# Shaping a nanobody against a CsgD family regulator

The target is a DNA-binding transcriptional regulator of the CsgD family from Sphingomonas, possibly just one domain of it.

Target sequence: MSVHLTDREREVLGLVVDGLSSKQVAMALSISPRTVEGHIEHLRLKLGAANRCHMVFIATSLGLLKR

The binder is a nanobody (VHH), with binding loops CDR1, CDR2 and CDR3.

Starting sequence: QVQLVESGGGLVRTGGSLRLSCAASGSGIDFILAKWYRQAPGLQREWIATIYGSGAVEYASSVEGRFTGSRENEETVYLYLNNLEPEDTAVYYCEVTDRRTLNRYWGQGTQVTVSS

Predicted complex (target, then binder):
């Protein structure tokens, strides 16, 4: 299954992978924490993740972030 | 290639002030966030402040009220160190996250020495 991420989704995912809370992600991106939670939920569903930790594992395993 | 440079350190007396800066040299970096750390000899690095892309700043309790972080622009942040004490002596590092690549960059650090 190929996964396509928008620029905003990549930004959110990258910060979550780095261990930021939803509030911290919101402050980094100048958006509301509620909007961040929406992005996280959408990312979780796109990646087929059971929870936030599983999402981080999947994102790292699939190499979805350039590093 | 992005190169991150901390500057503004030096020798100051107790009660003195310094302004540290952290700037990218190179094209097109946009700091989504920047973190300031310090490391005294023989100790682990201590997180002291995070400056977010929005301009919001979080501080460690050890420096809150004395240090002020600010964002100049997408490529430069400052840390103002006020009312310095000898225990603030350390090498100060900036770690930034680039919006485009989500890579993290460190500089080599800038030495702050506070004499009594």
């Amino acid at each position: 299954m190929s996964v396509h991420l928008t620029d905003r989704e990549r930004e959110v995912l990258g910060l979550v992978v780095d261990g930021l809370s939803s509030k911290q992600v919101a402050m980094a991106l100048s958006i509301s924490p509620r909007t961040v939670e929406g992005h996280i939920e959408h990312l979780r569903l796109k990646l087929g993740a059971a929870n936030r930790c599983h999402m981080v594992f999947i994102a790292t395993s699939l190499g979805l972030l350039k590093r | 290639q992005v190169q991150l440079v901390e500057s503004g350190g030096g020798l100051v007396r107790t009660g003195g002030s310094l302004r540290l800066s952290c700037a990218a040299s190179g094209s097109g970096i946009d700091f989504i966030l920047a973190k300031w750390y310090r490391q005294a000899p023989g100790l682990q690095r201590e997180w002291i402040a995070t400056i977010y892309g929005s301009g919001a700043v979080e501080y460690a309790s050890s420096v809150e009220g004395r240090f002020t972080g600010s964002r100049e622009n997408e490529e430069t942040v400052y840390l103002y160190l006020n009312n310095l004490e000898p225990e603030d002596t350390a090498v100060y590092y900036c770690e930034v996250t680039d919006r485009r690549t989500l890579n993290r960059y460190w500089g080599q650090g800038t030495q702050v020495t506070v004499s009594s």

The site is mostly helical. It includes the target's nonpolar L15, L20, M27, A28 and L29, polar Q24, and charged R8, R10, E11, D18, K66 and R67. Residues are numbered sequentially along each chain, not by an antibody scheme.

All structures and binding outcomes here come from a model, and none has been measured. Each candidate makes replacements in the running best, initially the starting design, and is compared with it.

## 1. What do Y52G and R100F do together?

The binder's Y52, in CDR2, hydrogen-bonds to the target's Q24 and lies against Q24, M27 and A28. R100, in CDR3, grazes the target's R10. Predicted binding is much weaker, and the model cannot place the nanobody reliably. Losing the tyrosine side chain is a plausible cause, though R100F may contribute.

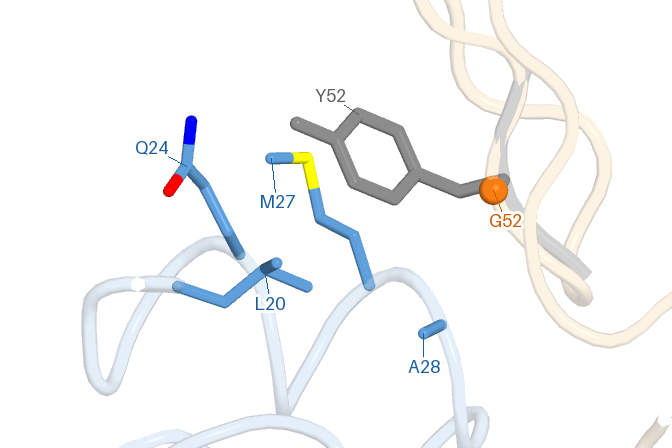
Y52G overlaid on the earlier pose near target L20, Q24, M27 and A28, with the old side chain gray, the new one orange and target residues blue. Each close-up shows one of several predicted models, with close polar atoms joined by dashes; only those that persist from model to model count as bonds in the text.

## 2. How does I32G fare with R100Y?

I32, in CDR1, nestles against the target's L15, A28 and L29, while R100 only brushes R10. The pair is predicted to weaken binding greatly, leaving no dependable pose. Glycine may leave a nonpolar patch uncovered and loosen the loop, but the two effects cannot be separated.

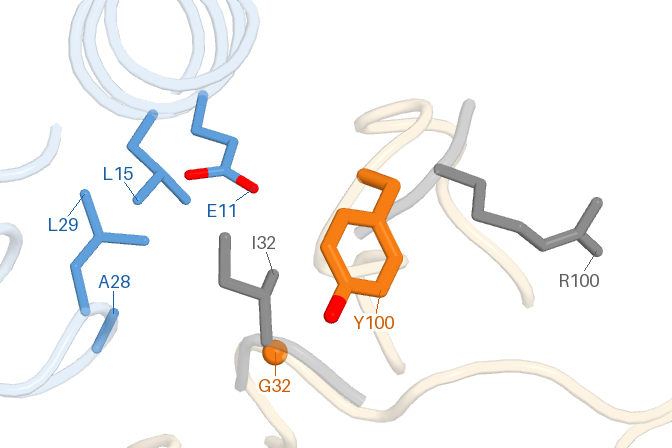
I32G and R100Y overlaid on the earlier pose, with target E11, L15, A28 and L29.

## 3. What follows from L33T and T101V?

L33, in CDR1, rests on the target's L20, and T101, in CDR3, skims R10 and K66. This candidate is far less likely to bind, by the model, and its placement is uncertain. Threonine's hydroxyl may suit a leucine neighbor poorly, though either replacement could be responsible.

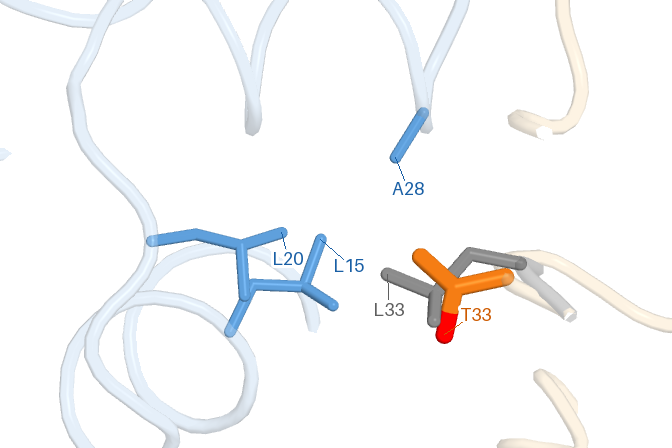
L33T with target L15, L20 and A28.

## 4. What does L33T do alone?

Now only the leucine resting on the target's L20 changes. The replacement is predicted to be harmful, again without a reliable pose. A small polar side chain seems a poor match here. The loss is milder than before, suggesting that T101V added harm of its own.

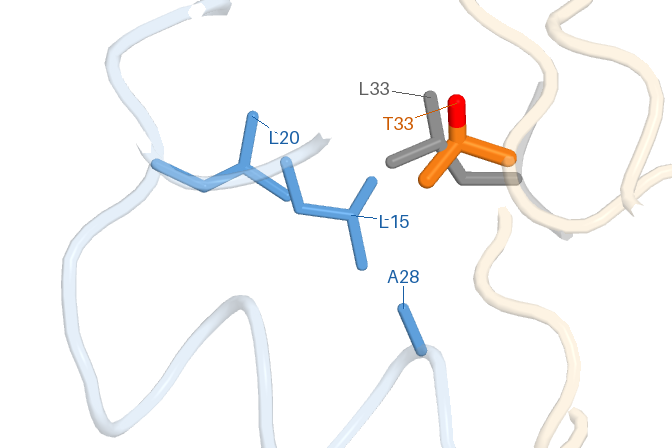
L33T alone, with target L15, L20 and A28.

## 5. What is the effect of Y52V?

Y52 spans the target's Q24, M27 and A28 and hydrogen-bonds to Q24. With valine, predicted binding is much weaker and no convincing complex forms. Valine is nonpolar, but it probably cannot make up for the ring's reach or the hydroxyl's bond.

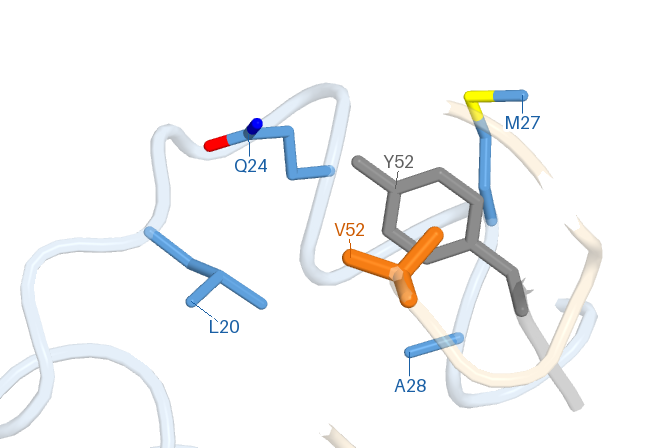
Y52V with target L20, Q24, M27 and A28.

## 6. What happens with E58K and R100Y?

E58, in CDR2, hydrogen-bonds to the target's Q24 and leans on M27; R100 has only slight contact with R10. The model makes this candidate much less likely to bind and finds no settled pose. Lysine cannot accept a hydrogen bond as glutamate does, which may matter. However, R100Y appears in both this candidate and the second, so it remains a suspect.

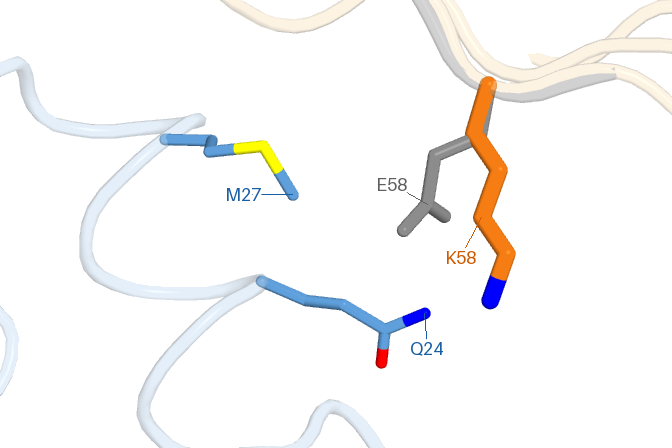
E58K overlaid on the earlier pose, with target Q24 and M27.

## 7. How does L102V compare?

L102, in CDR3, sits against the target's R10 and E11. The replacement is predicted to be harmless, with no clear gain, so the running best keeps leucine. Valine still meets R10 and trades E11 for G14, perhaps a roughly even exchange.

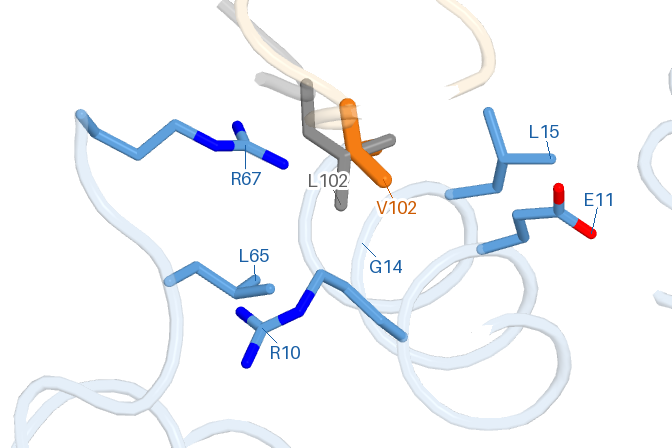
L102V with target R10, E11, G14, L15, L65 and R67.

## 8. What does L33V bring?

This replacement shortens the binder's leucine lying on the target's L20. It is predicted to strengthen binding and joins the running best. V33 lightly touches L15, L20 and A28, so tighter packing is not an evident explanation. Valine resembles threonine in shape but has a methyl in place of the hydroxyl, which suggests that this position prefers a compact, fully nonpolar side chain.

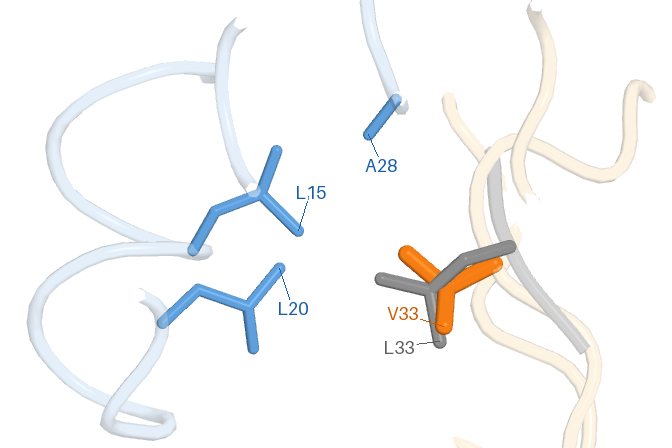
L33V with target L15, L20 and A28.

## 9. How do F31I and S54N fare?

F31, in CDR1, has no lasting target contact. S54, in CDR2, lies against the target's M27 and S30 and makes two hydrogen bonds to the M27 backbone, one from its own backbone. Predicted binding is stronger, and both replacements are carried forward.

N54 keeps the packing and the backbone-to-backbone bond but loses the other bond, while I31 stays off the target. The binder's I32 settles onto A28 and leaves L29, and L102 gains L15. A subtle reseating may explain the gain, but neither replacement can be credited alone.

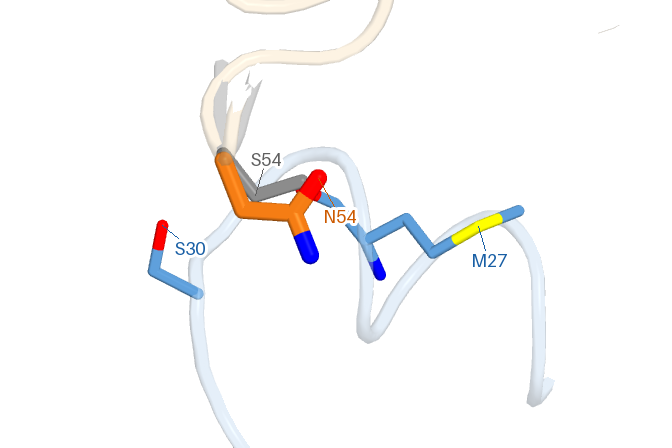
S54N with target M27 and S30.

## 10. What comes of R100P and N103S?

In the running best, R100 makes a backbone hydrogen bond to the target's R10, and N103, also in CDR3, grazes K66 and R67. The pair is predicted to weaken binding. P100 has no persistent contact, S103 brushes only R67, and L102 loses the target's G14. Proline restricts the backbone and lacks an amide hydrogen, so it may disturb the loop, though serine could share the blame.

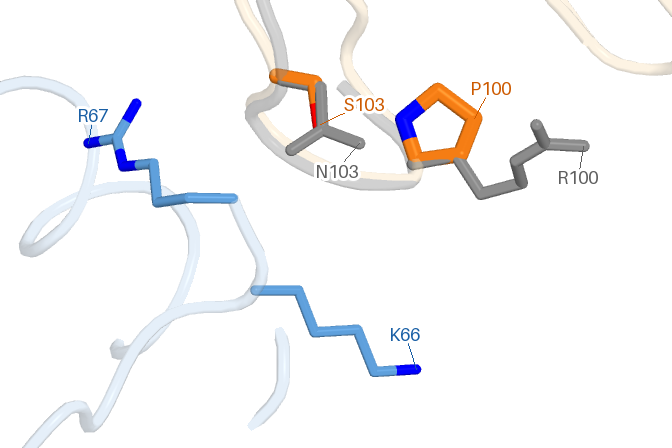
N103S and R100P, with target K66 and R67.

## 11. What about Y52F with R104S?

Y52 hydrogen-bonds to the target's Q24, and R104, in CDR3, forms a salt bridge with D18 while sitting near the like-charged R67. Together the replacements are predicted to be very harmful. F52 keeps the ring's packing without the hydrogen bond, and S104 falls out of contact. I32 loses A28, and L102 exchanges G14 and L15 for R10. Removing two polar links at once probably loosens the interface.

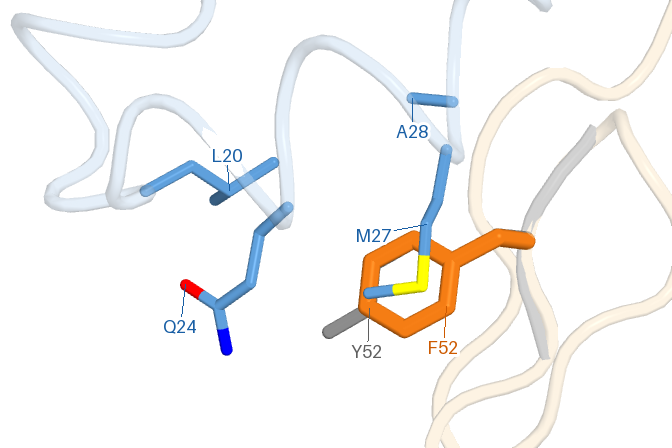
Y52F with target L20, Q24, M27 and A28.

## 12. Where does N54I lead?

N54 rests on the target's M27 and S30, its backbone bonded to that of M27. Isoleucine makes binding far less likely, by the model, and leaves the pose unresolved. Both serine and asparagine are small and polar, so a branched, greasy side chain may crowd this spot or strain the backbone.

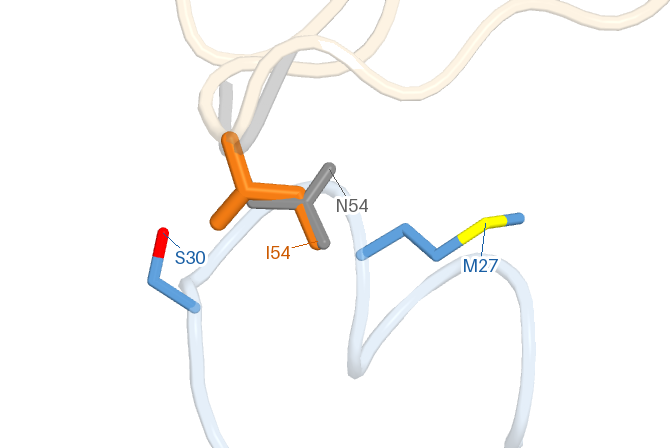
N54I overlaid on the earlier pose, with target M27 and S30.

## 13. How do R99K and L102Y compare?

R99, in CDR3, forms a salt bridge with the target's E11, close to the like-charged R8. L102 lies against E11, G14 and L15. Predicted binding drops sharply.

K99 only grazes E11. Y102 meets R10 and E11 and makes hydrogen bonds involving the backbone with E11 and R67, while R104 stops packing against D18. The new bonds may not repay the lost salt bridge, or the ring may displace the loop.

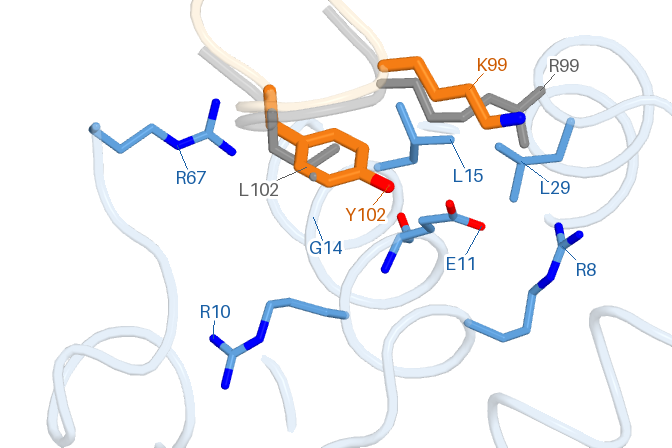
L102Y and R99K, with target R8, R10, E11, G14, L15, L29 and R67.

## 14. What do I32V and Y52W change?

I32 covers the target's L15 and A28, and Y52 combines packing with its bond to Q24. This candidate is less likely to bind, by the model. V32 retains only A28. W52 adds L20 but makes no hydrogen bond to Q24, and the binder's E58 loses its bond there too. A56 leaves M27, and R104 no longer packs on D18. The larger ring may push its neighbors away, although the shorter valine could also cost something.

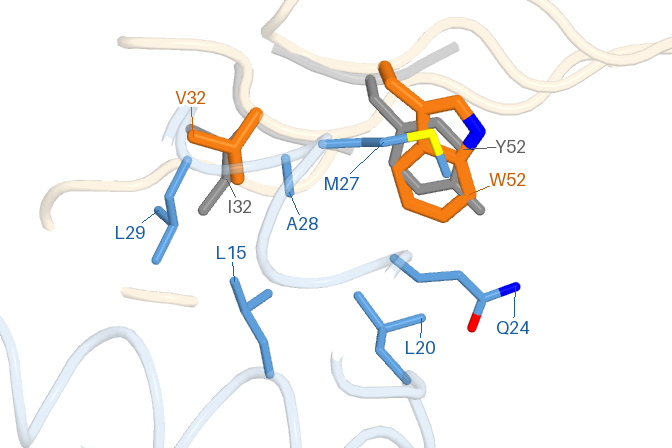
Y52W and I32V, with target L15, L20, Q24, M27, A28 and L29.

## 15. What results from N54M and T97N?

N54 contacts the target's M27 and S30, and T97, in CDR3, brushes L15 and D18. Predicted binding is much weaker, with no trustworthy pose. As with isoleucine, a larger nonpolar side chain may fit position 54 poorly, but T97N is not tested separately.

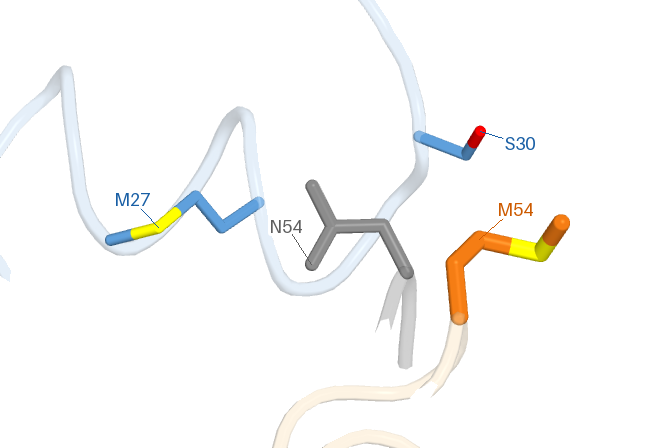
N54M with target M27 and S30.

## 16. How does D98L fare with N103R?

D98, in CDR3, makes no stable target contact, and N103 skims the target's K66 and R67. The pair is predicted to be helpful, and both enter the running best.

L98 stays off the target, and R103 still only grazes the same two positive residues. L102 shifts from G14 and L15 to R10, and R104 loses its packing on D18. These contacts do not explain the gain; a change in loop shape is one possibility.

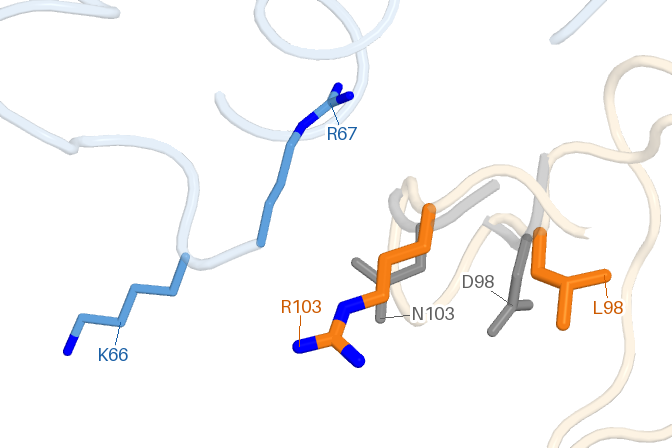
N103R and D98L, with target K66 and R67.

## 17. What does Y52F do alone?

This removes just the hydroxyl from the tyrosine that hydrogen-bonds to the target's Q24. It is predicted to weaken binding, so tyrosine stays. F52 still lies against Q24, M27 and A28, which points to the missing hydrogen bond as the cause.

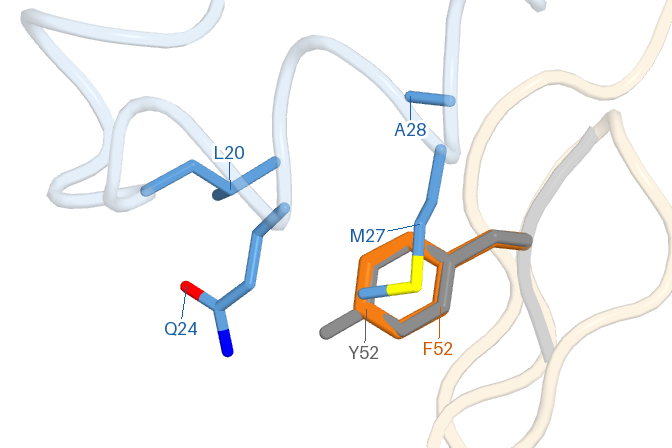
Y52F alone, with target L20, Q24, M27 and A28.

## What the target wants from a binder

The best design is candidate 16, carrying F31I, L33V, S54N, D98L and N103R. Its predicted binding is much stronger than the starting design's, and the model is confident of its interface.

Final sequence: QVQLVESGGGLVRTGGSLRLSCAASGSGIDIIVAKWYRQAPGLQREWIATIYGNGAVEYASSVEGRFTGSRENEETVYLYLNNLEPEDTAVYYCEVTLRRTLRRYWGQGTQVTVSS

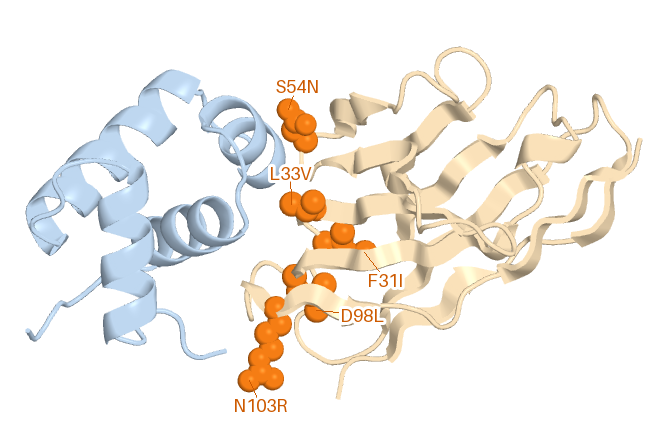
The final complex, with the target pale blue, the binder pale orange and side chains that differ from the start as orange spheres.

In CDR2, the predictions favor tyrosine at 52, with its ring on the target's Q24, M27 and A28 and its hydroxyl bonded to Q24. They also favor a small polar residue at 54, backbone-bonded to M27. Alongside, A56 touches M27 and E58 supplies another bond to Q24.

In CDR1, they favor nonpolar side chains: isoleucine at 32 against the target's L15 and A28, and compact valine at 33.

In CDR3, the favored design keeps R99 paired with the target's E11, R100's backbone bond to R10, and a medium aliphatic residue at 102 against R10. The evidence for keeping I32, E58, R99, R100 and R104 comes only from paired replacements, so it is less certain.

The predictions argue most clearly against losing the ring or hydroxyl at 52, threonine at 33 and isoleucine at 54. More tentatively, they disfavor glycine at 32, lysine at 58 or 99, and proline or an aromatic residue at 100.